Researcher: The surface this minibinder covers is a largely helical patch of an acyl carrier protein from Actinomycetes, with exposed hydrophobic side chains among mostly acidic neighbours.

The target sequence is: MTASPVSRTELRELIADVLDIETASLTDEVRFVEDLHVDSLIALELAVTLERRYQIKVEEAEVVGLHKLPDVYHLLDTKLASA

The 94-residue starting binder is: SKREEEALIMQIKDLFIFLDRRLRKKRAEPGITEATRQEVKRLRQELYQAYAEFRQIVADAAARGESSIGLLEAFTSSPKFVNLVKDILNVVNQ

Modelled complex:
């Protein structure tokens, strides 16, 4: 198995780009909806970006559970482990 | 077919992402007039509502075990949606 684990640094940079914020502003404690006002259109872009970068399928129900950066990292770990 | 439906859904999702990204870029443009900023804000709200309609079409078809292709083609060719896309492209390209 030659697949690398998901880099937290790369993931943070990728998500910060989708959210159009400085990477440093996206800490583990910042909440997407409550702090950054992510809505369904931005959530759509995030989901599609993750699907394409990591070649996984992300269901709409799974997006609802993504409240902060560690949640996204955990989802990716789960999806890539089951690949 | 299911593959055709999935491809159409992804094409429409890509269109929403593209339009929203362009509106966000235009809103942040240095020197943007207040009139243009308000128009971008209005168009973004319309895009958000159009996306909600799109999601409902897909969800309703799935609940009935039916293909969404026909309804999605009607949605994307509707005057309401076509005019929204044109209005967005006009404002972001000015």
């Amino acid at each position: 198995m030659t697949a690398s684990p998901v880099s937290r640094t790369e993931l943070r940079e990728l998500i910060a780009d989708v959210l159009d914020i400085e990477t440093a502003s996206l800490t583990d404690e910042v909440r997407f909806v409550e702090d950054l006002h992510v809505d369904s259109l931005i959530a759509l872009e995030l989901a599609v970006t993750l699907e394409r970068r990591y070649q996984i399928k992300v269901e709409e129900a799974e997006v609802v559970g993504l409240h902060k950066l560690p949640d996204v990292y955990h989802l990716l770990d789960t999806k890539l482990a089951s690949a | 077919s299911k593959r055709e439906e999935e491809a159409l859904i992804m094409q429409i999702k890509d269109l929403f992402i593209f339009l929203d990204r362009r509106l966000r870029k235009k809103r942040a443009e240095p020197g943007i007039t207040e009139a243009t900023r308000q128009e971008v804000k209005r168009l973004r709200q319309e895009l958000y509502q159009a996306y909600a309609e799109f999601r409902q079409i897909v969800a309703d078809a799935a609940a009935r075990g039916e293909s969404s292709i026909g309804l999605l083609e009607a949605f994307t060719s509707s005057p309401k949606f076509v005019n929204l896309v044109k209005d967005i492209l006009n404002v972001v390209n000015q």

Modeller: Its first two helices face that patch. All structures and binding outcomes here are computed predictions, with no laboratory measurement behind them. Each candidate is made from, and compared with, the best design so far, called the reference.

Researcher: Take binder mutations M10Q, I17V and E46Q. M10 rests on target V48, I17 on target L44, E45 and V48, and E46 has no stable contact. This candidate binds better than the start: agree or disagree?

Modeller: Disagree; it is predicted to bind worse. Q10 only grazes target V48 and E51, while V17 keeps the same partners. The smaller valine may fill that space less well, though its effect isn't isolated.

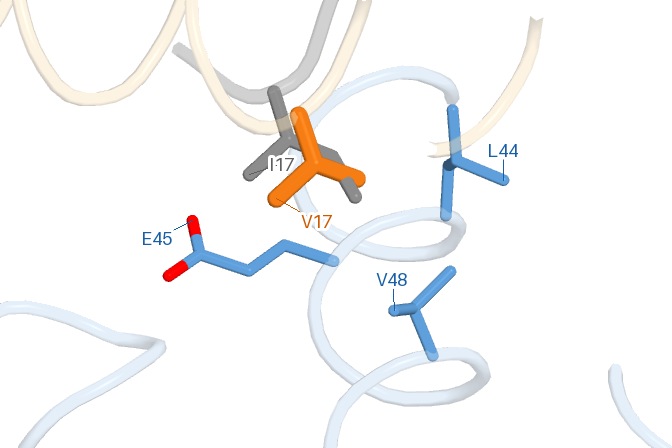
I17V beside target L44, E45 and V48, with the old side chain gray, the new one orange and target residues blue. In every panel, a dashed line is a polar contact in that particular model; a bond that most other predictions lack is treated as absent in the text.

Researcher: F16L, D20Y and R44Q: keep or toss? All three original residues touch target L41, and R44 forms a salt bridge with target D39.

Modeller: Toss; predicted binding worsens greatly. Y20 lies against target L41 and I42, but L16 and Q44 lose contact, and binder R24 loses its bridge to target E45. The tyrosine probably cannot offset the lost packing and charge pairing.

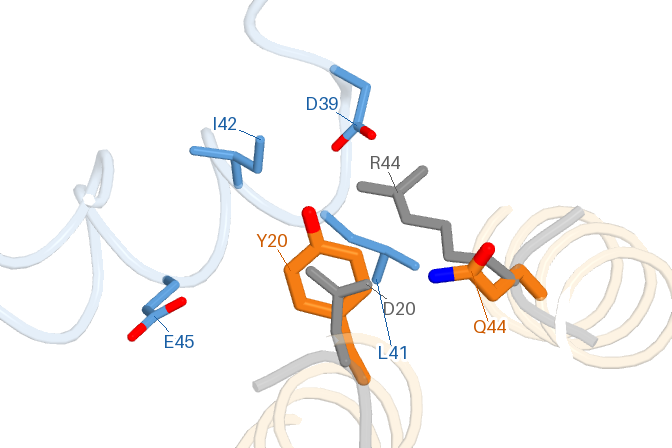
D20Y and R44Q with target D39, L41, I42 and E45.

Researcher: Do I9E, M10Q and Y48L favour binding or disfavour it? I9 is off the interface, M10 meets target V48, and Y48 leans on target D39.

Modeller: They favour it in the prediction, making this the reference. L48 reaches target L41 as well as D39, although binder R44 slips off L41. Q10 skims target V48 and R52. Leucine against leucine is a plausible hydrophobic gain, but the credit belongs to the set.

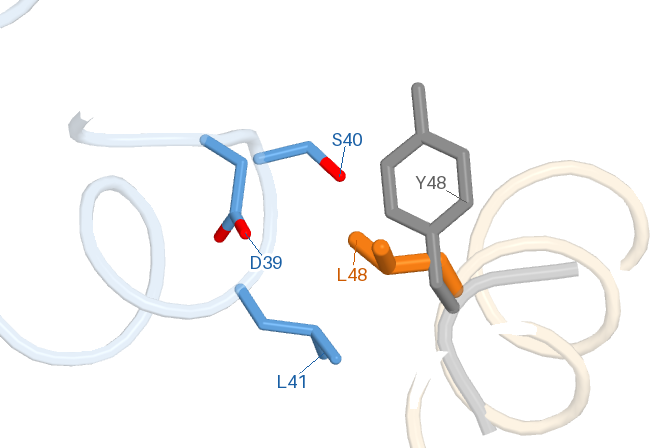
Y48L with target D39, S40 and L41.

Researcher: Consider I17V, R21L and Y51E. I17 covers target L44, E45 and V48, R21 bridges target D17 and E45, and Y51 covers target S40, L41 and L44. A better binder, would you agree?

Modeller: No; predicted binding is far worse, and the binder has no reliable placement. Removing a positive charge and adding a negative one probably suits this acidic surface poorly.

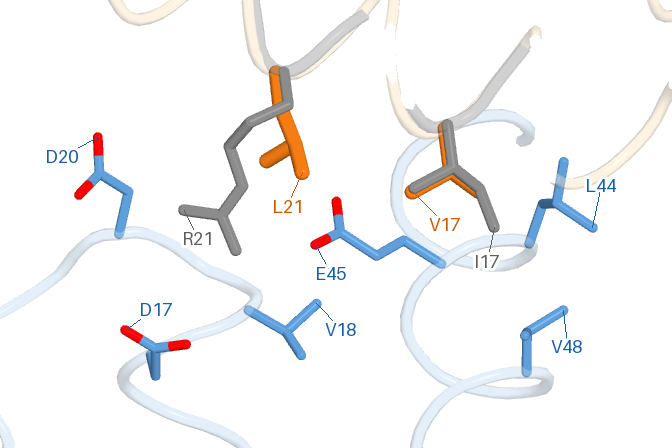
I17V and R21L, laid onto the reference's pose, with target D17, L44, E45 and V48.

Researcher: E5N and Y51H: keep or toss? E5 has no target partner, while Y51 sits over target S40, L41 and L44.

Modeller: Keep; computed binding improves, and this becomes the reference. H51 retains those contacts and adds a hydrogen bond to target S40, though binder R21 loses one to the backbone of target D17. Histidine may suit this spot by combining a flat ring with a well-placed polar nitrogen. A contribution from N5 remains possible.

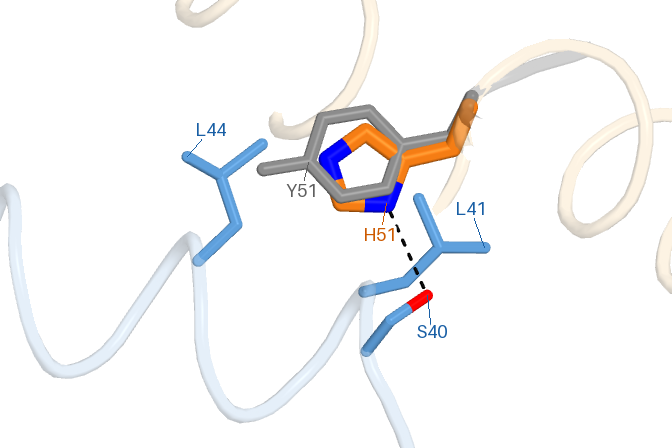
Y51H with target S40, L41 and L44.

Researcher: Do R55K, I69T and V82Q favour binding? R55 forms a salt bridge with target E60. I69 and V82, in the third and fourth helices, are off the interface.

Modeller: They are predicted to favour it, so all three join the reference. K55 only brushes target S40 and E60, and the others still make no lasting contact. The contacts don't explain this gain.

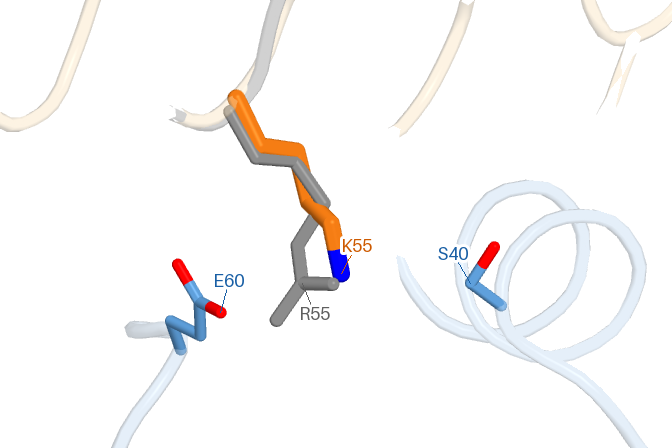
R55K with target S40 and E60.

Researcher: Q10E and R44E replace a glutamine grazing target V48 and R52 and the arginine paired with target D39. This beats the reference: agree or disagree?

Modeller: Disagree; modelled binding is far worse. E44 loses the pairing, and E10 sits near the like charge of target E51. Lost attraction and added repulsion probably combine.

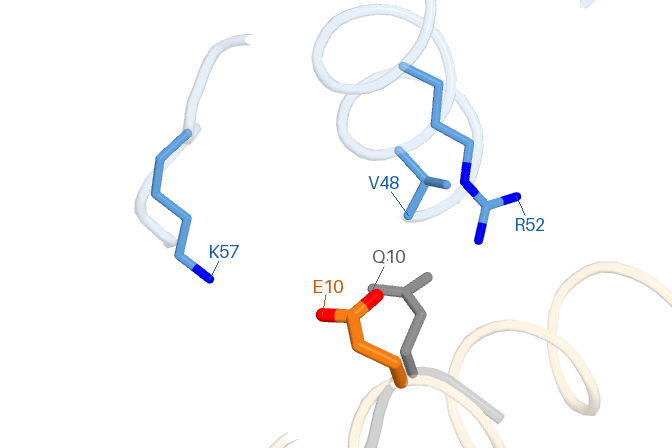
Q10E with target V48, R52 and K57.

Researcher: L47I and L48N: keep or toss? Both leucines touch target L41, and L48 also meets target D39.

Modeller: Toss; predicted binding falls sharply. Both replacements still touch target L41, and N48 hydrogen-bonds to target S40. Binder D20 now lies near target D39 instead of E45, and binder R21 loses packing against that glutamate. The new bond seemingly cannot replace the leucines' hydrophobic fit.

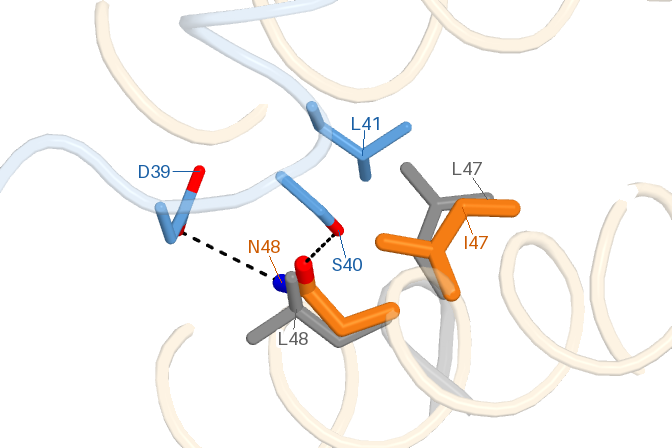
L48N and L47I with target D39, S40 and L41.

Researcher: Do K13Y and R24K favour binding or disfavour it? K13 lies along target L44. R24 bridges target E45, touches target I42 and hydrogen-bonds to the backbone of target V18.

Modeller: They strongly disfavour it, by prediction. Y13 still meets target L44, but K24 only skims target V18, D20 and E45. Charge alone may be insufficient at position 24, where arginine's longer, forked end can hold several partners.

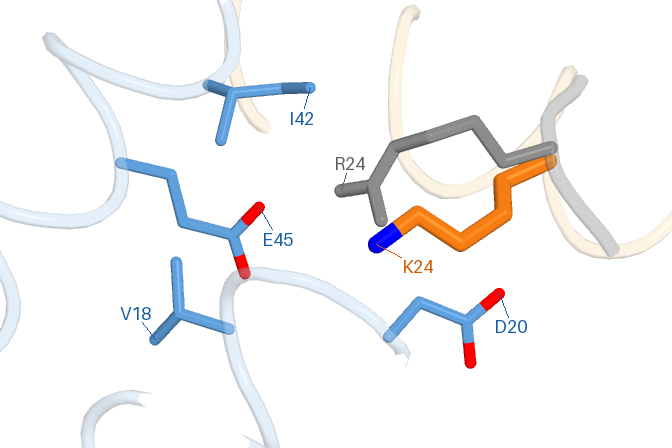
R24K with target V18, D20, I42 and E45.

Researcher: Now R21K and R44E. R21 pairs with target D17 and E45 and bonds to that aspartate's backbone, while R44 pairs with target D39. Do you agree this binds better?

Modeller: No, it is expected to bind worse. K21 holds only target E45, E44 has no partner, and binder R24 loses target V18 and I42. Thinning this polar network is the likely cost.

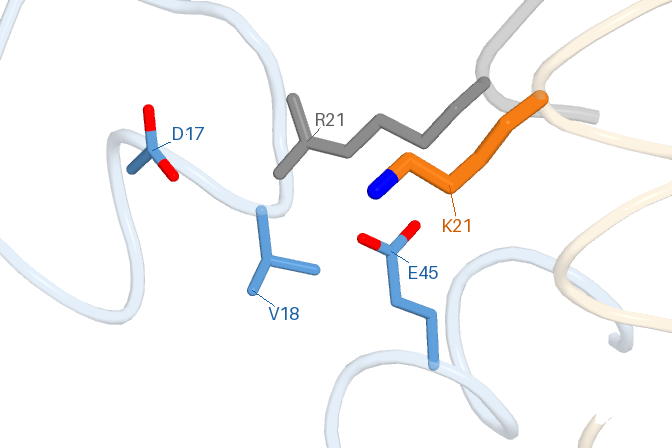
R21K with target D17, V18 and E45.

Researcher: L23M, R27L and A61M change residues without stable target contacts. Keep or toss?

Modeller: Either; predicted binding is about the same, so the reference stands. The new side chains also stay off the target, which probably explains it, although binder R44 regains contact with target L41.

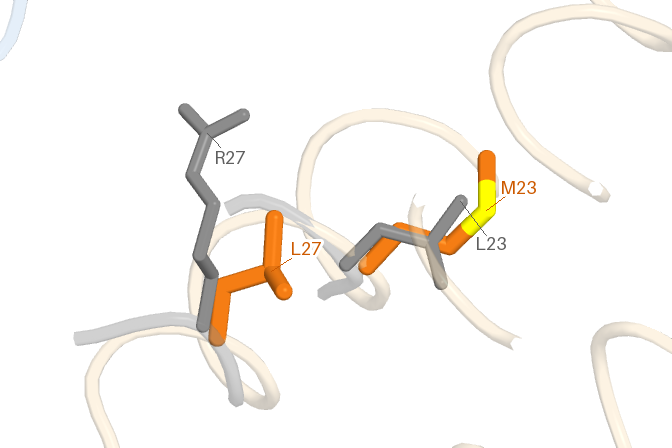
L23M and R27L, with no target residue close enough to draw.

Researcher: R44I and H51Q replace the partner of target D39 and the ring over target S40, L41 and L44. The candidate is a better binder: agree or disagree?

Modeller: Disagree; it is predicted to be far worse, with no trustworthy bound arrangement. Losing both salt bridge and ring may leave the second helix poorly anchored.

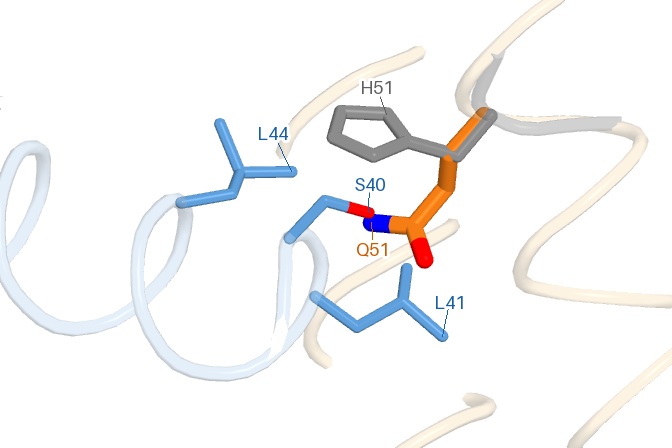
H51Q, laid onto the reference's pose, with target S40, L41 and L44.

Researcher: R24L, L47T and L48Y: keep or toss? R24 holds target V18, I42 and E45, both leucines meet target L41, and L48 touches target D39.

Modeller: Toss; computed binding is much worse, and the placement is too uncertain to read contacts. Leucine cannot make arginine's polar bonds, and threonine offers less hydrophobic surface, so both helices may lose grip.

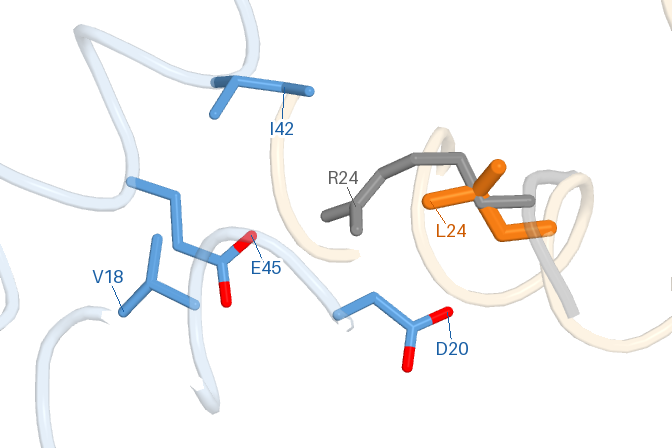
R24L, laid onto the reference's pose, with target V18, D20, I42 and E45.

Researcher: Do D14E and L48A favour binding? D14 pairs with target R52, and L48 rests against target D39 and L41.

Modeller: They disfavour it in the prediction. E14 preserves the salt bridge, while A48 keeps target L41 but loses D39. Alanine may be too small here, though the longer glutamate could also matter.

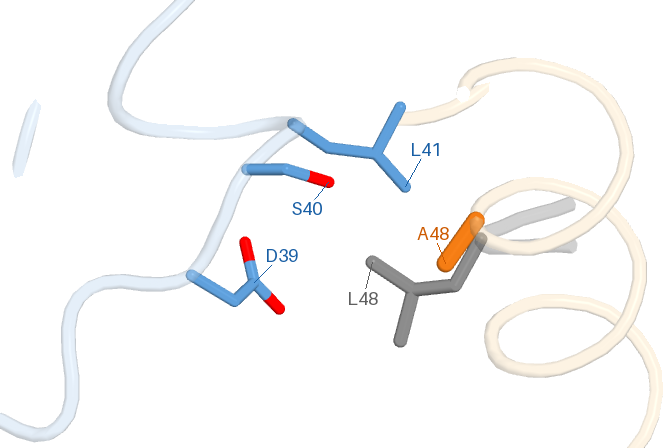
L48A with target D39, S40 and L41.

Researcher: Take R44K, L47A and K55V. R44 bridges target D39, L47 contacts target L41, and K55 brushes target S40 and E60. An improvement, would you agree?

Modeller: No; modelled binding is worse. K44 keeps the bridge, but A47 hardly reaches target L41, V55 loses contact, and binder D20 approaches the like charge of target D39. Reduced hydrophobic cover is one plausible cause.

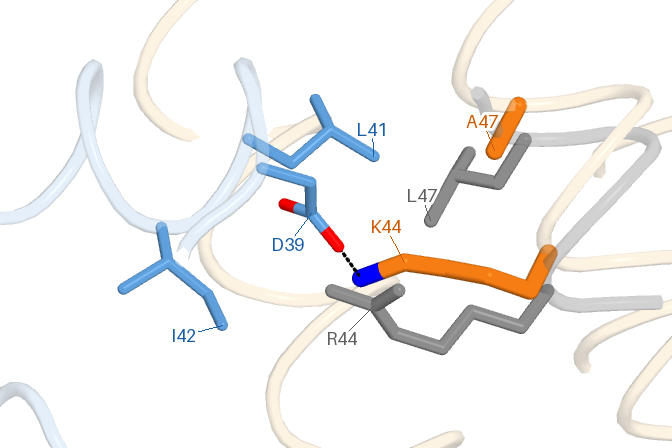
R44K and L47A with target D39, L41 and I42.

Researcher: R24I, R44K and L48P: keep or toss? R24 engages target V18, I42 and E45, R44 target D39, and L48 target D39 and L41.

Modeller: Toss; predicted binding drops steeply, and no dependable pose emerges. Isoleucine cannot supply the polar bonds of R24, and proline probably distorts the second helix.

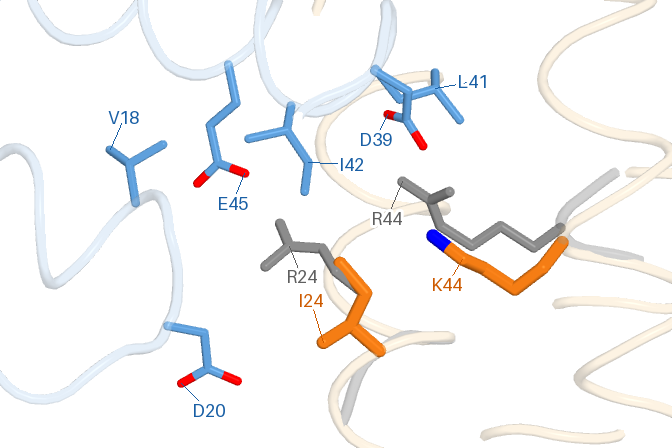
R24I and R44K, laid onto the reference's pose, with target V18, D39, I42 and E45.

Researcher: Do D14T and R24H favour binding or disfavour it? The original residues bridge target R52 and E45 respectively, and R24 also holds target V18 and I42.

Modeller: They are predicted to disfavour it heavily. T14 only grazes target R52, and H24 trades the arginine's contacts for a hydrogen bond to target D20. The lost salt bridges probably outweigh that bond.

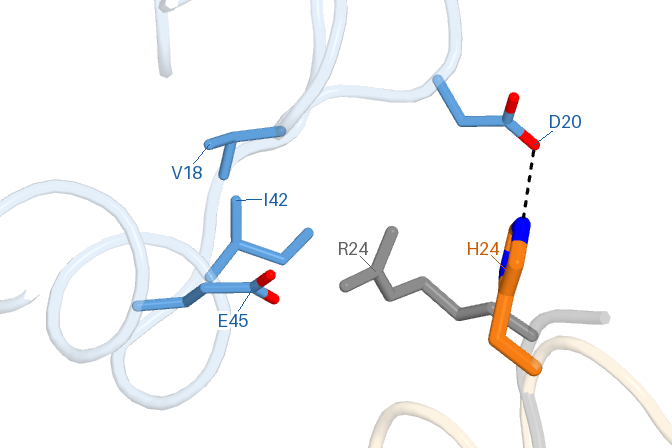
R24H with target V18, D20, I42 and E45.

Researcher: Consider R44M, L47W and H51Y. R44 pairs with target D39, L47 touches target L41, and H51 hydrogen-bonds to target S40. This binds better: agree or disagree?

Modeller: Disagree; predicted binding is worse. W47 and Y51 keep their predecessors' packing partners, but the salt bridge and hydrogen bond disappear, as does binder R21's packing against target E45. Extra bulk apparently doesn't compensate.

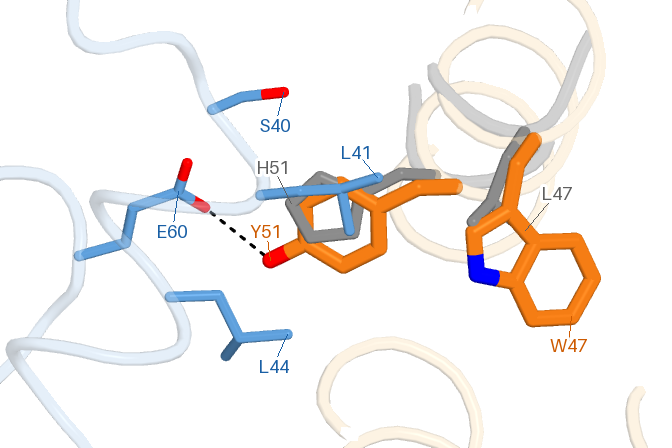
H51Y and L47W with target S40, L41, L44 and E60.

Researcher: Which design is best overall?

Modeller: The one carrying E5N, I9E, M10Q, Y48L, Y51H, R55K, I69T and V82Q. It is predicted to bind far better than the start, with a confidently modelled interface.

Its sequence is: SKRENEALEQQIKDLFIFLDRRLRKKRAEPGITEATRQEVKRLRQELLQAHAEFKQIVADAAARGESSTGLLEAFTSSPKFQNLVKDILNVVNQ

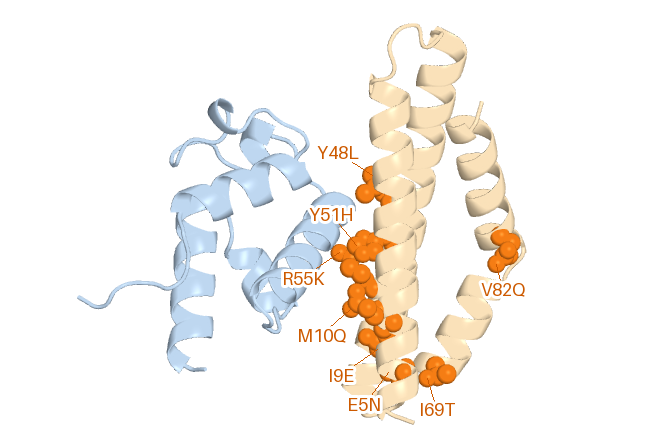
The whole final complex, with the target pale blue, the binder pale orange and side chains that differ from the start as orange spheres.

Researcher: What does this target want from a binder?

Modeller: The predictions favour a hydrophobic centre ringed by matching charges. Binder F16, L47 and L48 surround target L41, while I17 and the long side chain of K13 cover target L44, with I17 also reaching target V48. At binder position 51, they favour a histidine that both packs and hydrogen-bonds to target S40.

Around that centre, they favour arginines: R21 for target D17 and E45, R24 for target E45 and the V18 backbone, and R44 for target D39. An acidic binder residue at 14 complements target R52, whereas the salt bridge to target E60 appears dispensable.

Because the mutations come in groups, these individual preferences are inferences. Still, the predictions argue against replacing those arginines, even with lysine, against adding negative charge opposite the acidic residues, and against small, polar or helix-breaking residues at binder positions 47 and 48.